Q: A leucine ringed by binder side chains marks this site on the DUF2325 domain-containing protein from the Terrabacteria group.

The target is: MNNRNIQKQIKEEWIEHLQKVDDINLLENLSHNYITILKSLNIIEHQSKELQSEHNERKEEKHNAIYNETSDWNINVYTFQRRLKGGIGIQEIDGEKSIELVPERIVREHGLESGDKIKIKKHAYGNNKHLFAKQYDMEKAEVENYPIISYNNALVDYDDTLKMFVIKGYYHEDGYRKLPTLIIKEDDIQKYYIEVGDIVDVAHLPDRSSVVIRWKYSTDEKNYNKPQKASIYKEKTSDDKADKQLINSPIANKTIGIVGANNYVVNYKKEVEQRNGILLSTESVQRKQIEDFVNQCDLVVIPIFNVSHIKMDLAKSSSNKLKVPYIILRNTGKDSFINEIEKELMSHDK

The starting 85-residue minibinder is: MAKISLSDDEFRRLLRIFLLIIKQVNGDDDDDFEDLAEILIENSPELSPDQFRRHFEEFFEDFSEDDKEHLEGFFEFLIEFYGRR

How do they fit together?

A: That leucine, target L101, meets binder helices 2 and 3, while helices 1 and 4 lie against the target's N-terminal helices. All structures and binding changes here are computed predictions, not measurements. Each mutant is built on and compared with the incumbent, the best design so far.

Q: Do the binder edits L36->F, E46->R and D66->E together impair binding?

A: Yes, predicted binding is severely impaired. In helix 2, L36 rests against target L101, P103 and N128, and E46 pairs with target R83; D66 has no steady partner. The mutant cannot be placed reliably, so crowding and charge repulsion are only possible explanations.

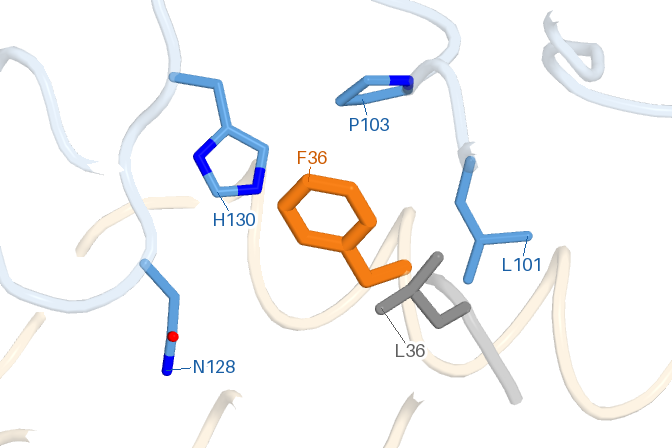
L36->F near target L101, P103 and N128, with the old side chain gray, the new one orange and target residues blue. In every panel, a dashed line is a polar contact in that particular model; only those that persist from model to model count as bonds in the text.

Q: What does F77->L do to affinity?

A: It leaves predicted affinity about the same and is not kept. In helix 4, leucine retains the contact with target N33 and adds target I37, suggesting that the ring is dispensable.

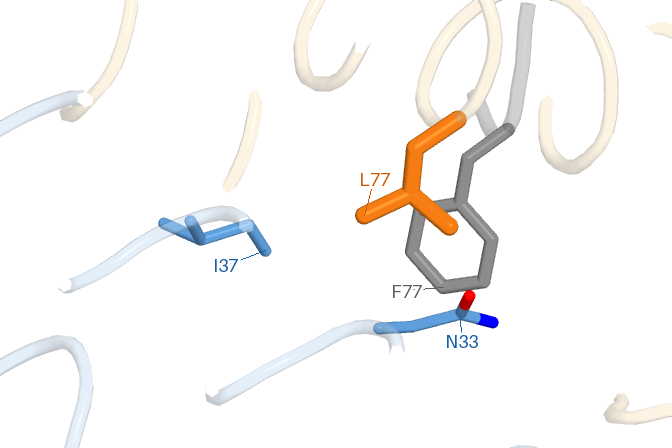
F77->L beside target N33 and I37.

Q: Any binding benefit from D29->L, N43->Y and E58->Y?

A: None. The set is a large predicted liability. Y43 stays against target R83 but loses the hydrogen bond, while Y58 trades a salt bridge with target K122 for contacts with target H123 and N128. Loop position 29 has no steady partner either way. The lost polar pairings may matter, but neither is isolated.

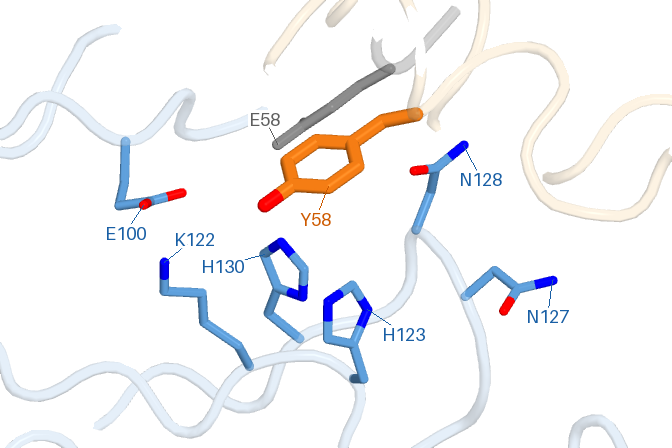
E58->Y among target K122, H123 and N128.

Q: Is the mutant with R13->Q, I17->H and E61->R likely to gain or lose affinity?

A: Likely neither; predicted affinity holds, and the incumbent stays. In helix 1, Q13 gives up salt bridges to target E13 and E16, and H17 leaves target Q9 and I10. R61 keeps target N127 and adds H123. The binder shifts, and the contacts don't readily explain why these losses are tolerated.

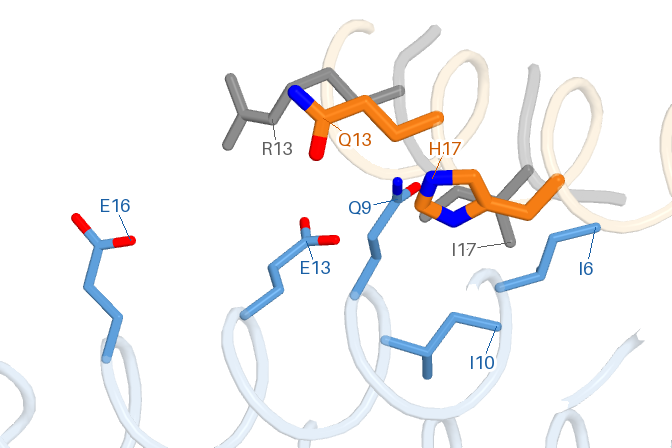
I17->H and R13->Q opposite target Q9, I10, E13 and E16.

Q: Does the mutant with R13->K, D35->E and E58->D bind more tightly than the incumbent?

A: No, modelled binding is weaker. Each edit preserves charge, yet salt bridges disappear: from position 13 to target E13 and E16, from 35 to target K85 and K191, and from 58 to target K122. New backbone hydrogen bonds apparently don't compensate, suggesting that reach and shape matter alongside charge.

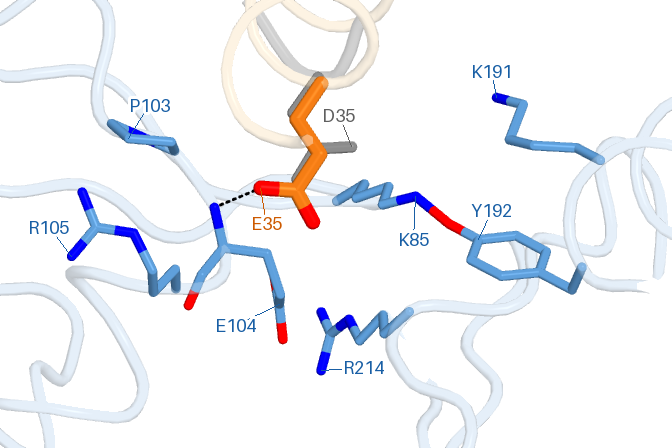
D35->E near target K85, P103, E104 and K191.

Q: Does L20->E impair binding?

A: No, it improves predicted binding, and this mutant becomes the incumbent. L20 in helix 1 only grazes target I6, whereas glutamate settles against both M1 and I6 of the target. An acidic side chain may suit the nearby amino terminus, though no salt bridge appears.

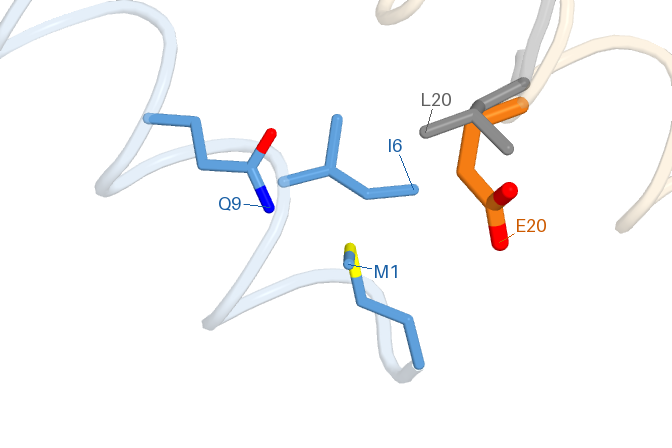
L20->E beside target M1, I6 and Q9.

Q: What do D9->K, Q24->A and H70->V do to affinity?

A: They reduce it, by prediction. A24 loses glutamine's hydrogen bond to the target M1 backbone and its contact with target I44. V70 leaves target N42 and I43, merely brushing S40. Position 9 has no steady partner, so the two shortened side chains are the likelier causes.

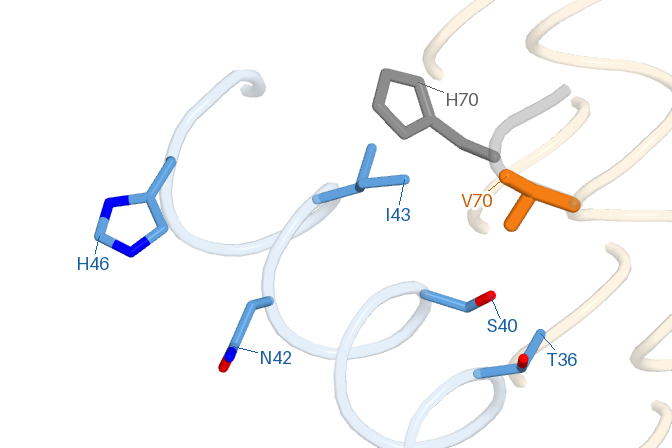
H70->V near target S40, N42 and I43.

Q: Any benefit from R13->F, I21->A and Q24->A?

A: None; together they are a predicted liability. F13 touches target I10 and E13 but cannot form salt bridges. A21 keeps target I44 while losing I6 and L41, and A24 again forfeits its hydrogen bond. Any of these could contribute.

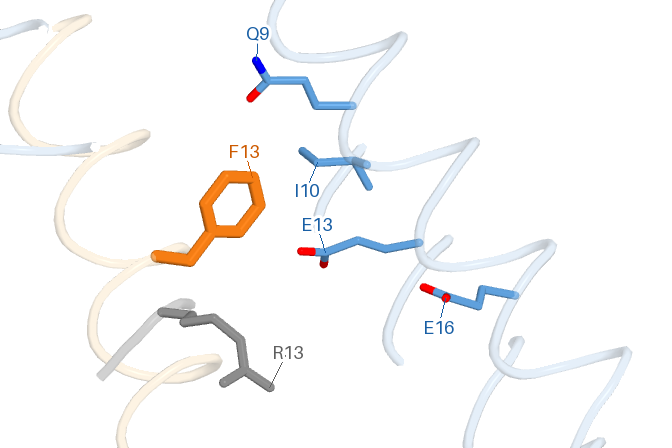
R13->F near target I10, E13 and E16.

Q: Is R16->L likely to gain or lose affinity?

A: It is expected to lose affinity. R16 in helix 1 forms a salt bridge with target D187, while leucine finds no lasting partner. Binder R13 also loses its bridge to target E16, so the cost is plausibly electrostatic.

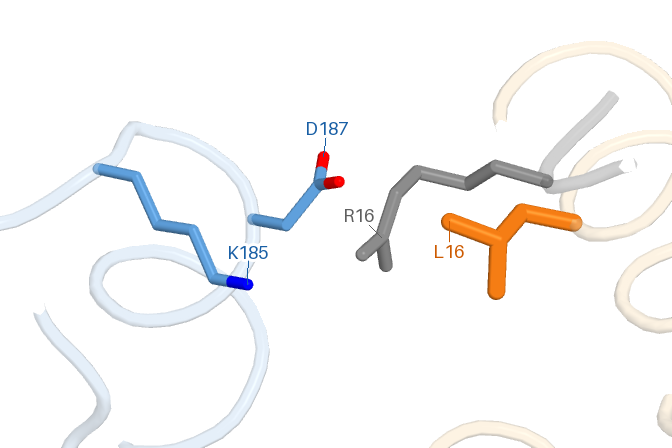
R16->L opposite target K185 and D187.

Q: Does R13->F alone bind more tightly than the incumbent?

A: No, predicted binding is weaker. Arginine's bridges to target E13 and E16 vanish, the ring makes no stable contact, and the binder shifts, separating its E10 from target K20. An aromatic group probably suits this acidic patch poorly. Still, the earlier mutant containing Q13 holds level, so the bridges are not always essential.

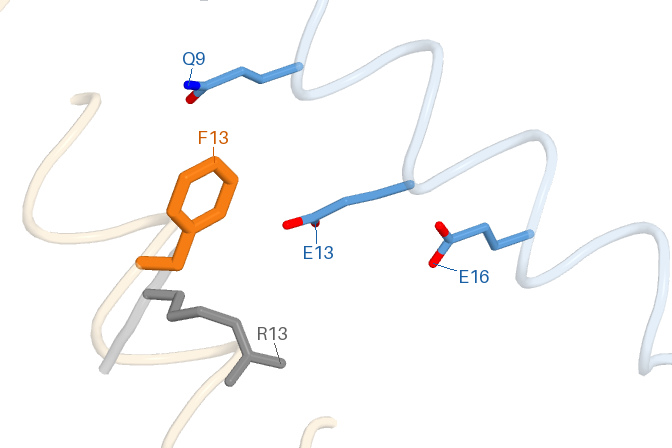
R13->F beside target Q9, E13 and E16.

Q: Do S5->I, H55->L and D66->E impair binding?

A: No, predicted binding is left intact, and the incumbent stays. I5 keeps a backbone hydrogen bond to target H17, and E66 just skims target Q47. L55 in helix 3 stays on target L101 but loses the hydrogen bond to the target I99 backbone. Binder R54 picks that up, perhaps compensating.

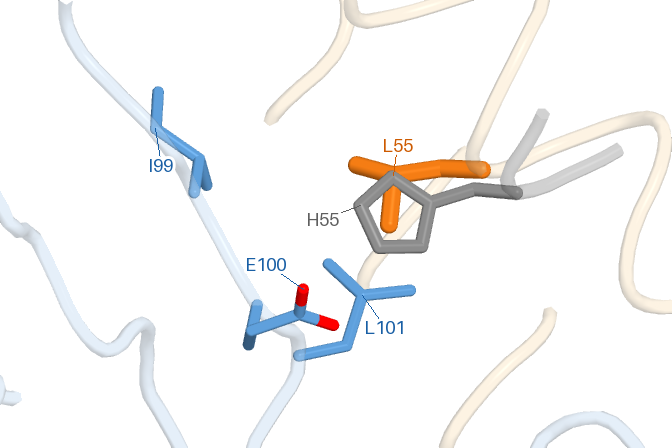
H55->L against target I99, E100 and L101.

Q: What does Q51->M do to affinity?

A: It reduces predicted affinity. Q51 in helix 3 hydrogen-bonds to the target K97 backbone; methionine lies against target S98 and I99 without such a bond. Binder R16 also loses target D187, and binder E20 loses target M1. This strand seems to prefer a polar partner here.

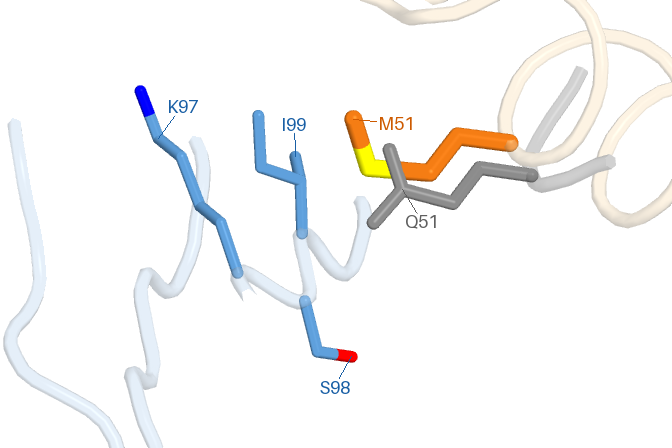
Q51->M along target K97, S98 and I99.

Q: Any benefit from I21->L?

A: None. It's a predicted liability, although both side chains touch target I6, L41 and I44. Binder E20 loses target M1, hinting that different branching disturbs the fit of helix 1, but the contacts offer little more explanation.

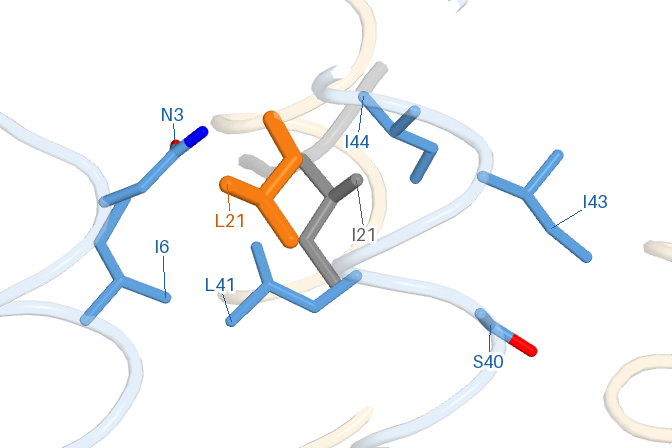
I21->L among target I6, L41 and I44.

Q: Does the mutant with Q51->N, H55->L and F77->L bind more tightly than the incumbent?

A: Yes, it is predicted to bind more tightly, and all three edits are kept. N51 moves the hydrogen bond from the backbone of target K97 to that of I99, and also nestles against that residue. L55 retains target L101, and L77 keeps target N33 while swapping I37 for T36. Binder K3 and I4 gain contacts with target N29. The shorter amide may fit the strand better, but no mutant isolates it.

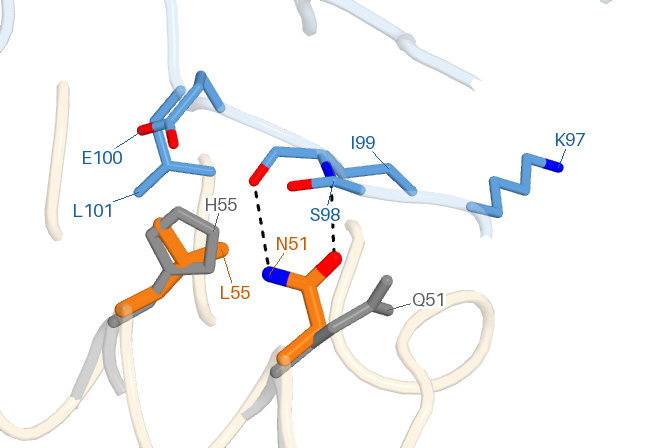
H55->L and Q51->N along target K97, I99 and L101.

Q: Which design is best overall?

A: The one carrying L20->E, Q51->N, H55->L and F77->L, predicted to bind far better than the start, with a confidently modelled interface.

Its sequence is: MAKISLSDDEFRRLLRIFLEIIKQVNGDDDDDFEDLAEILIENSPELSPDNFRRLFEEFFEDFSEDDKEHLEGFFELLIEFYGRR

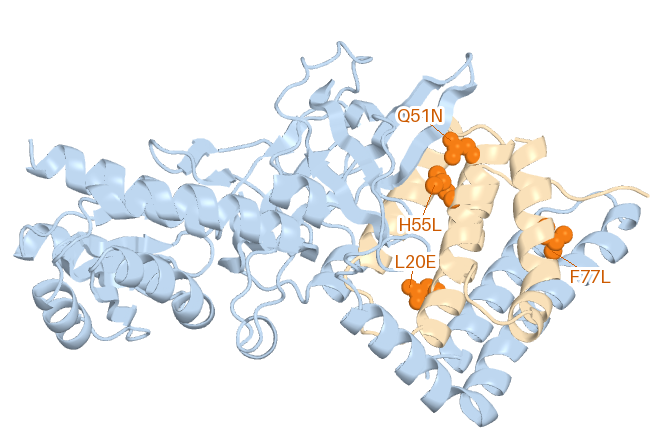
The final complex, with the target pale blue, the binder pale orange and changed side chains as orange spheres.

Q: What does this target want from a binder?

A: On helix 1, the predictions favor glutamate at 20, although its contacts don't persist in the final model, and isoleucine at 21 against target I6, L41 and I44. They also favor arginine over the hydrophobic replacements at 13 and 16, and possibly a hydrogen-bonding glutamine at 24.

Along the target strand, they favor an amide at binder position 51 to bond with the backbone, with binder L36, I39, L40 and L55 surrounding target L101. Position 77 accepts leucine or phenylalanine. Less certainly, since the evidence comes from combined edits, they favor keeping binder D35, E46 and E58 opposite target K85, R83 and K122, along with binder N43 and H70.

They generally disfavor trading polar pairings for hydrophobic bulk, and even swaps that preserve charge or size can weaken predicted binding.